# Which substitutions help a nanobody bind an HMA domain?

Target, an HMA domain-containing protein from bacteria: MAAPITYRLHVDGLSCPFCAYGLEKKLGEVDGVQSLETNIKDGTVTVTMKDGAPLSEVSAKQAVKAAGFSLRKLEPVQSAPAGQTK

Starting nanobody, with both chains numbered straight through: QVQLVESGGGLVQAGGSLRLSCVVSGSISDMNIFGWYRQAPGKQRELVAAINSADFTNYVDSVKGRFTISKDNAKKTVYLQMNSLKPEDTADYFCNLTIIDRYGTEVWGQGTQVTVSS

In silico complex, binder last:
């Protein structure tokens, strides 16, 4: 399989751990999402996509808004070292 | 200017119920998070429950199944229904509003005391 594509979403309103629950739910419903990691300190969510599928800004913005937050920026993460293991 | 006024606190026996209200005055954006916090004497203020503009809710584990946060947008009021109260729930309860913007604006109410006797 192709290496997963990882994106960093900068999200306004991520101010406490309890605030992330809806965001992870809505982002997890986006087609192609493999995994999510929320970083409250940075106000970001790291999204890993299946099989190299891209994450569109439209889909990300819609999911973030549906969760009650606002997407400030979506950026692909510079390719990580090839350290993917089981 | 936005103000929050809590009410509904009081003295109640263990096992009883109270409903706290937080009335919002002023204009606020549609994108917001309301929270109920509590602070017992000598302890740090802790988040108890939160609800955002999309009606997602969360609770601290110690109150799950006993407390319910809700809101009425027409009345600009946020509620905390507190059931099966325990003495350890005794605290000052504070309403908080966080505006979803780049500044992270917060507004706090003055608090309402809840005392649960055994």

Every structure and every change in binding described here is computed; none is measured.

## N52->D with F56->L

Should I prioritize N52->D plus F56->L when choosing which binders to make? Both positions lie in CDR2, but the starting design has no reliable modelled pose, so what N52 and F56 touch is unknown.

No, deprioritize the pair; predicted binding falls, and the starting design remains the incumbent. The mutant has no trustworthy pose either, so contacts cannot explain the drop. The pair adds a negative charge and removes an aromatic ring, and nothing here separates the two effects.

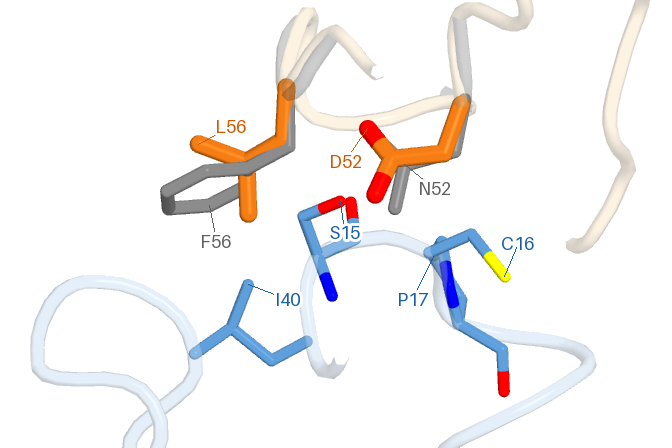
Close-up of N52->D and F56->L near target S15, C16, P17 and I40, with old side chains gray, new ones orange, target residues blue, and the old binder laid onto the new pose. In every panel, a dashed line is a polar contact in that particular model; a bond that most other predictions lack is treated as absent in the text.

## T57->L

Thinking about T57->L for the binder, worth it? T57 is also in CDR2, and its contacts are equally unknown.

Probably, yes. A plain gain in binding is predicted, and L57 joins the incumbent. The new side chain makes light contact with target Y21. Leucine is larger and more hydrophobic than threonine, which probably suits a place beside an aromatic residue.

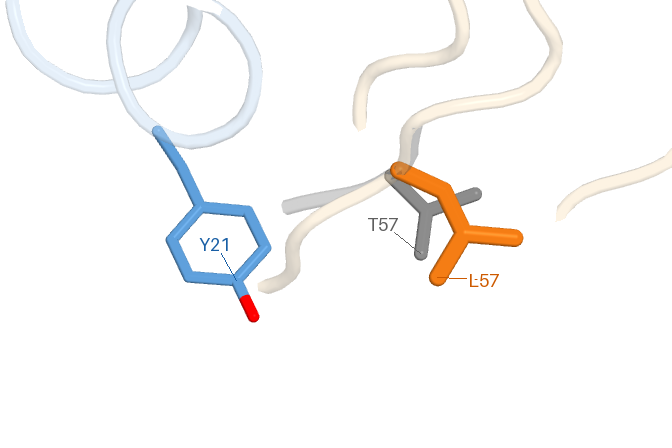
Close-up of T57->L with target Y21.

## Y59->I

Is Y59->I an upgrade? In the incumbent, Y59 of CDR2 lightly touches target F18.

No, a downgrade, and a large one by prediction; Y59 stays. The mutant yields no pose worth reading for contacts. Isoleucine is hydrophobic but has no aromatic ring, so the likely loss is the ring that sits near F18.

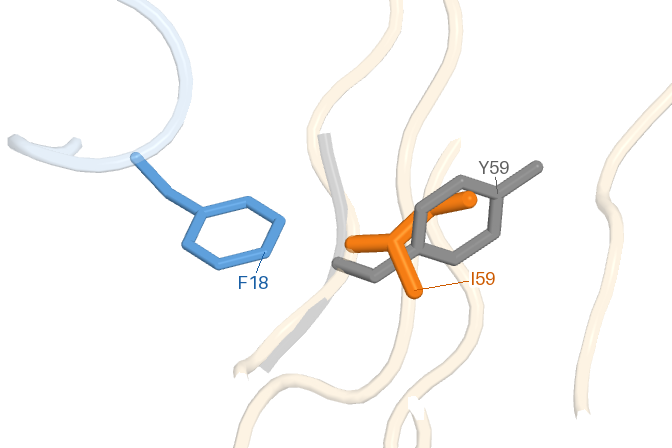
Close-up of Y59->I with target F18, the mutant laid onto the incumbent's pose.

## S53->N

Would S53->N leave the binder binding the target any differently from the incumbent? S53, in CDR2, has a slight contact with target G68.

Yes, more weakly, according to the prediction, so S53 is kept. The mutant's placement on the target is uncertain. Asparagine is polar like serine but bulkier, and the extra size may be unwelcome here.

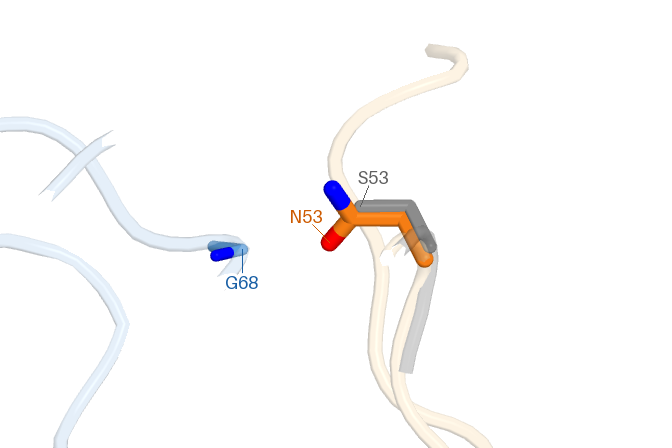
Close-up of S53->N with target G68.

## N52->G

What happens to binding of the target when the binder carries N52->G? The N52 side chain hydrogen-bonds to the backbone of target A67.

Binding probably deteriorates, with a large predicted drop, and N52 stays in the incumbent. No dependable pose emerges for the mutant. Glycine has no side chain to make that hydrogen bond, which is the likeliest cost.

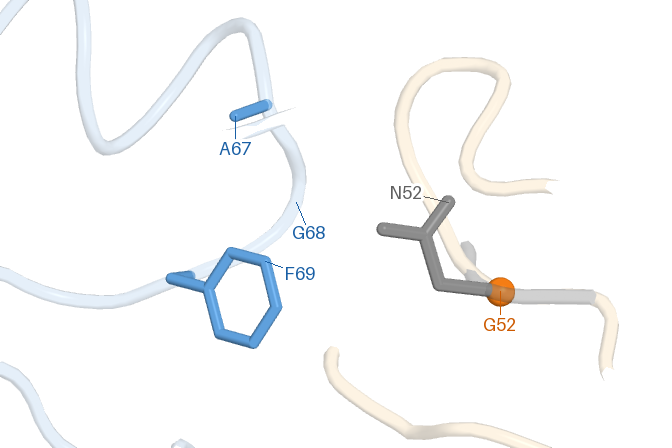
Close-up of N52->G with target A67, G68 and F69, the mutant laid onto the incumbent's pose.

## A54->G

How does the A54->G substitution alter the interaction between the binder and the target? A54, in CDR2, packs against target A67.

The interaction is much diminished in the prediction, and the incumbent is unchanged. The mutant's pose is too uncertain to show new contacts. The substitution removes only a methyl group, but that small hydrophobic group is what meets A67, so its loss plausibly matters.

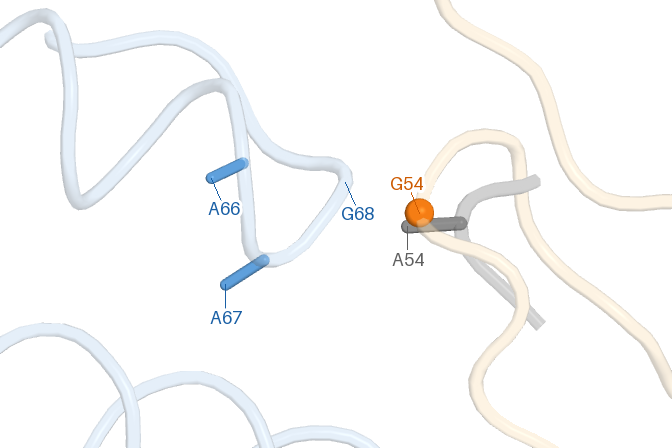
Close-up of A54->G with target A66, A67 and G68.

## N52->S with N58->T

Should I prioritize N52->S plus N58->T when choosing which binders to make? N52 hydrogen-bonds to the backbone of target A67, while N58, also in CDR2, packs on target F18.

No, deprioritize the pair; binding is predicted to fall far, and both asparagines remain. The model offers no firm pose. Both replacements are polar but smaller, so reach may be lost at either position; the pair does not show which substitution does the harm.

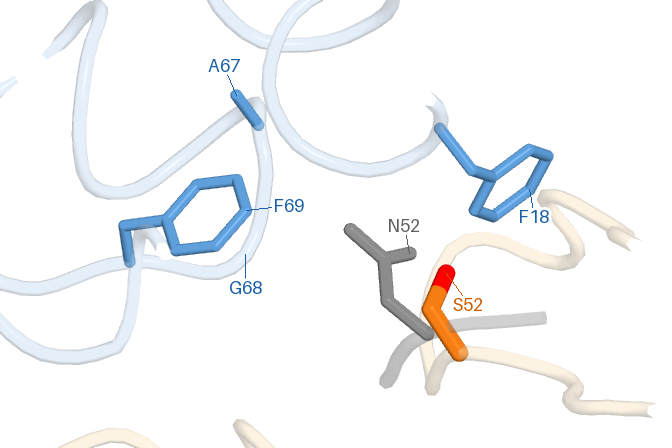
Close-up of N52->S with target F18, A67, G68 and F69.

## S53->H with I100->R

Thinking about S53->H plus I100->R for the binder, worth it? S53 grazes target G68, and I100, in CDR3, packs against target D12, G13 and F69.

Probably not; binding is predicted to fall steeply, and the incumbent carries on. The mutant's pose cannot be trusted. Arginine brings a charge to a position that was packing as a hydrophobic side chain, a likely problem even with D12 nearby, but histidine's share of the loss is unknown.

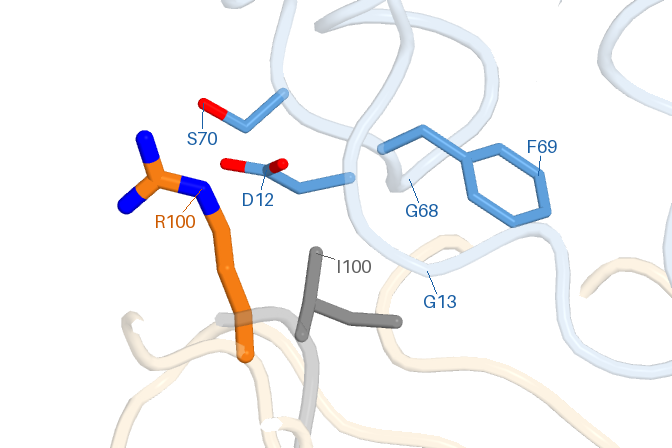
Close-up of I100->R with target D12, G13, G68, F69 and S70, the mutant laid onto the incumbent's pose.

## N52->W with S53->W

Is N52->W plus S53->W an upgrade? The pair replaces the side chain that hydrogen-bonds to the backbone of target A67 and its neighbor, which lightly meets target G68.

No, a downgrade, with a large loss predicted; N52 and S53 both stay. No clear binding pose results. Two bulky tryptophans probably crowd a region that was holding smaller, polar side chains, though their separate effects are not known.

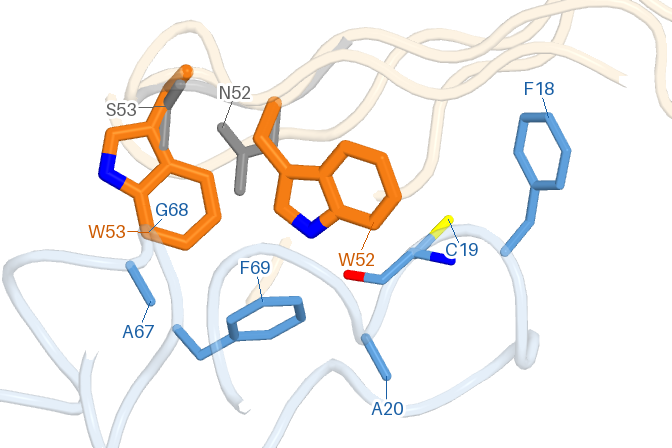
Close-up of N52->W and S53->W with target F18, C19, A20, A67, G68 and F69, the mutant laid onto the incumbent's pose.

## I100->V

Would I100->V leave the binder binding the target any differently from the incumbent? I100 packs against target D12, G13 and F69.

Yes, much more strongly, by prediction, and V100 enters the incumbent. Valine packs on the same three target residues. It keeps the hydrophobic character in a slightly smaller side chain, which may fit better, although the unchanged contact list does not itself explain so large a gain.

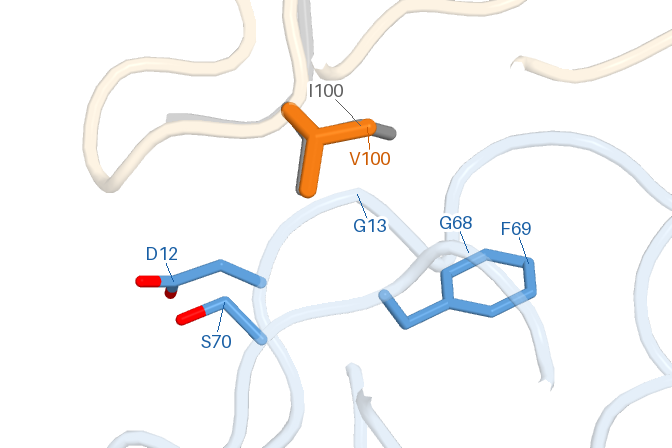
Close-up of I100->V with target D12, G13, G68, F69 and S70.

## R102->G

What happens to binding of the target when the binder carries R102->G? R102, in CDR3, lightly touches target D12 and R72.

Binding probably deteriorates, and by a wide margin, so R102 is retained. The mutant has no well-defined pose. Glycine removes a long, positively charged side chain; losing that charge near the negative D12 is a reasonable explanation.

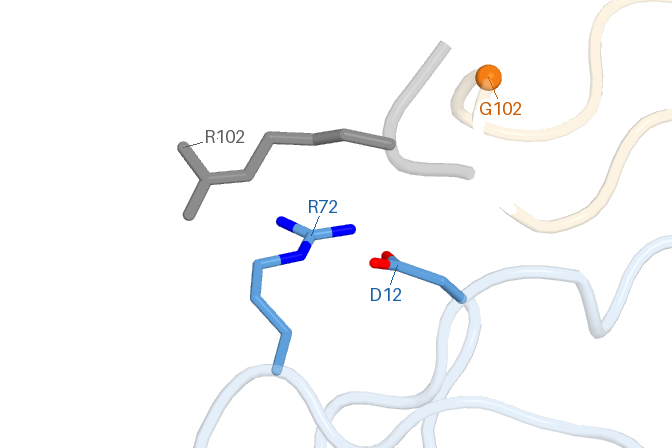
Close-up of R102->G with target D12 and R72, the mutant laid onto the incumbent's pose.

## F56->E

How does the F56->E substitution alter the interaction between the binder and the target? F56 packs on target Y21, G22, K26 and A67.

The interaction is greatly diminished in the prediction, and F56 stays. No reliable pose survives. Glutamate gives up the hydrophobic ring for a negative charge; any attraction to the positive K26 apparently does not make up for the lost packing.

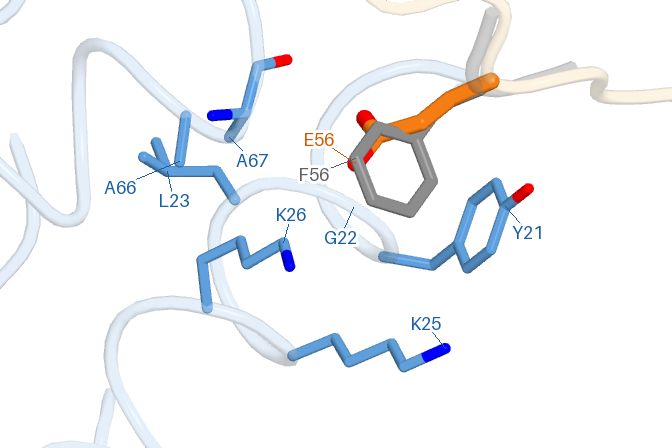
Close-up of F56->E with target Y21, G22, L23, K25, K26, A66 and A67, the mutant laid onto the incumbent's pose.

## F56->L

Should I prioritize F56->L when choosing which binders to make? This time leucine is tried alone, against the same packing on target Y21, G22, K26 and A67.

No, deprioritize it; predicted binding falls sharply and the incumbent keeps F56. The mutant's pose is not dependable. Leucine is still hydrophobic, so greasiness alone seems insufficient; the flat aromatic ring is probably what it lacks.

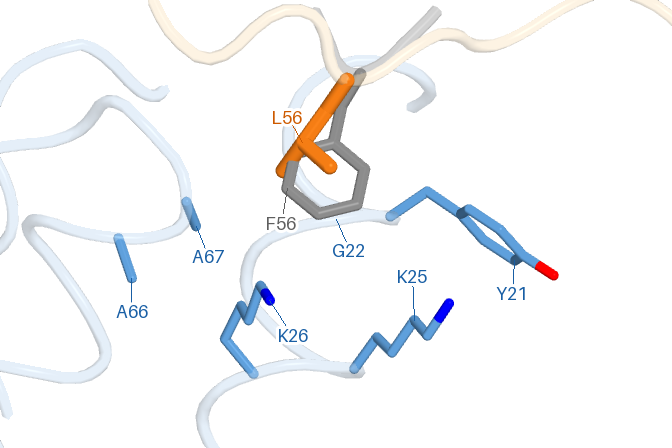
Close-up of F56->L with target Y21, G22, K25, K26, A66 and A67.

## F56->W with Y59->R

Thinking about F56->W plus Y59->R for the binder, worth it? F56 packs on target Y21, G22, K26 and A67, and Y59 brushes target F18.

Probably not; a large fall in binding is predicted, and neither substitution is carried forward. The model finds no convincing pose. Tryptophan is aromatic but bigger than phenylalanine, while arginine loses tyrosine's ring and adds a charge. Either could be at fault.

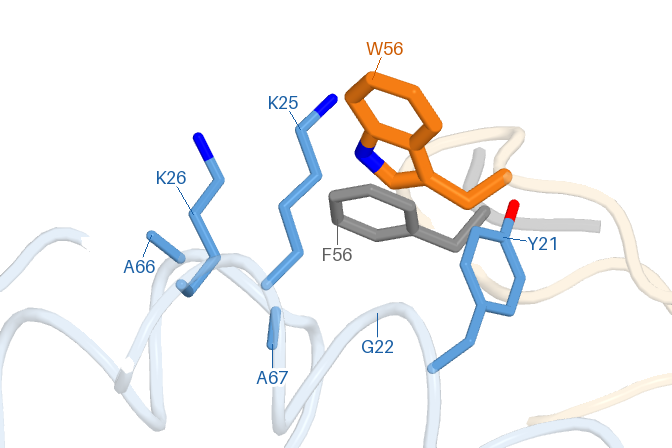
Close-up of F56->W with target Y21, G22, K25, K26, A66 and A67, the mutant laid onto the incumbent's pose.

## I33->Y with S53->G

Is I33->Y plus S53->G an upgrade? I33, in CDR1, lightly touches target G13, C19 and F69; S53 does the same to target G68.

No, a downgrade, and the predicted loss is large; I33 and S53 remain. The mutant's pose is unclear. Tyrosine is larger and more polar than isoleucine, and glycine removes serine's side chain, but the blame cannot be divided between them.

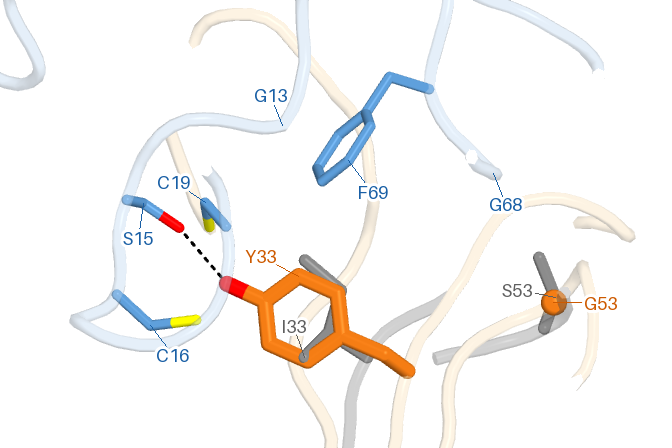
Close-up of I33->Y and S53->G with target G13, S15, C16, C19, G68 and F69.

## T98->S with D101->N

Would T98->S plus D101->N leave the binder binding the target any differently from the incumbent? Both are in CDR3: T98 lightly touches target S15, and D101 lightly touches target D12 and G13.

Yes, more weakly, the prediction says, so the incumbent stands. S98 and N101 keep those same light contacts. Elsewhere, N58 gains a hydrogen bond to the backbone of target F18, while A50 stops packing on F18. This mixed picture does not clearly explain the loss.

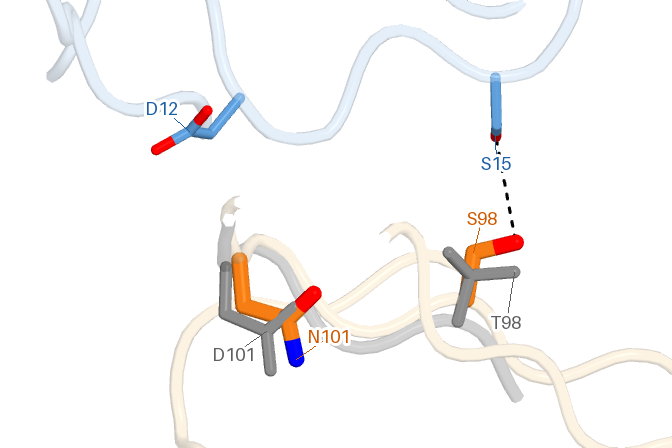
Close-up of T98->S and D101->N with target D12 and S15.

## N58->G with Y59->H

What happens to binding of the target when the binder carries N58->G plus Y59->H? N58 packs on target F18, and Y59 touches it lightly.

Binding probably improves, by a large margin, and both substitutions enter the incumbent. G58 and H59 each keep a light contact with F18. Nearby, L47 now packs on target P17, A50 shifts from F18 to C16, and F56 adds C19. Less bulk at 58 may allow this closer packing, but the two substitutions are not separated.

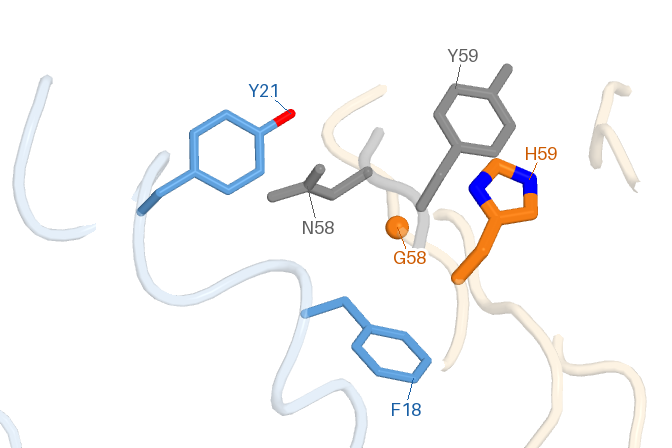
Close-up of N58->G and Y59->H with target F18 and Y21.

## D101->P

How does the D101->P substitution alter the interaction between the binder and the target? D101 now has a light contact with target D12 only.

The interaction is strongly diminished in the prediction, and D101 stays. P101 still touches D12, and M31 even gains packing on target K65. The contacts therefore do not account for the fall.

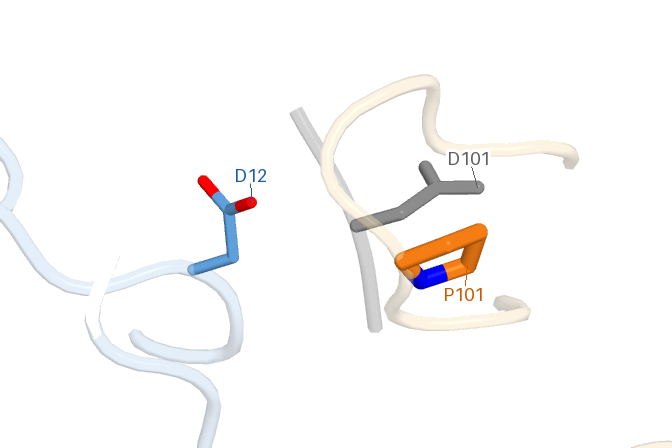
Close-up of D101->P with target D12.

## L57->P

Should I prioritize L57->P when choosing which binders to make? The backbone of L57 hydrogen-bonds to target Y21.

No, deprioritize it; predicted binding falls a long way, and L57 stays. P57 keeps the backbone hydrogen bond and V60 gains packing on target F18, but N52 and F56 both lose their packing on target C19. That lost packing is a plausible cause.

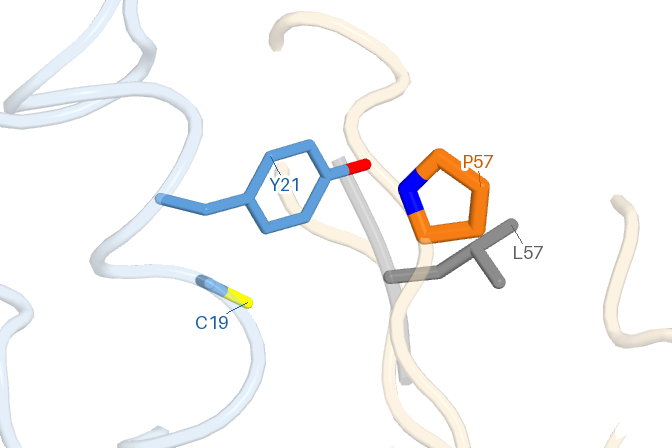
Close-up of L57->P with target C19 and Y21.

## The best design overall

The N58->G plus Y59->H mutant is the overall best. It also carries T57->L and I100->V, and its predicted binding is far better than the starting design's.

Final nanobody: QVQLVESGGGLVQAGGSLRLSCVVSGSISDMNIFGWYRQAPGKQRELVAAINSADFLGHVDSVKGRFTISKDNAKKTVYLQMNSLKPEDTADYFCNLTIVDRYGTEVWGQGTQVTVSS

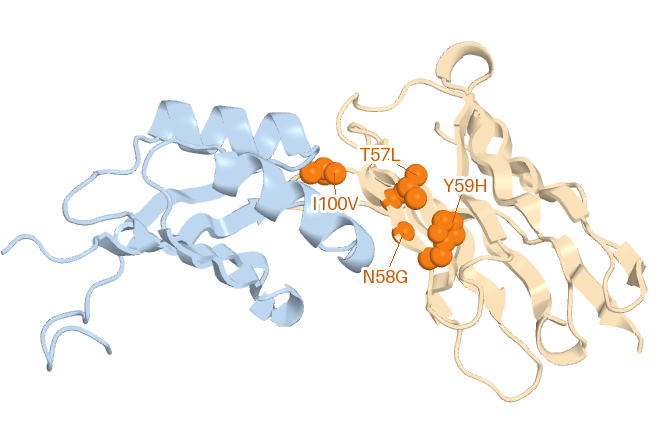
The whole final complex, with the target pale blue, the binder pale orange, and the side chains that differ from the start shown as orange spheres.

## What does this target want from a binder?

The predictions favor a mostly hydrophobic surface, with a few well-placed polar contacts. At the center is F56, packed among target C19, Y21, G22, K26 and A67. Keep phenylalanine there: leucine and glutamate each fail alone, and tryptophan fails in company with Y59->R.

Beside it, keep N52 for its side-chain hydrogen bond to the backbone of A67, and A54 for its small hydrophobic contact with the same residue. Leave S53 alone: asparagine is predicted to be worse, and the other replacements fail only in pairs. At 57, leucine is favored over both threonine and proline.

At 100, choose a compact hydrophobic side chain, valine over isoleucine, to pack on D12, G13 and F69; arginine looks unsuitable, though it was tried only with S53->H. Keep R102, whose backbone hydrogen-bonds to D12 in the final model, and avoid proline at D101.

Near F18, glycine at 58 with histidine at 59 is favored as a pair, while isoleucine at 59 is not. M31, I33, L47 and A50 complete the hydrophobic contact in the final model, but none of them has been tested alone.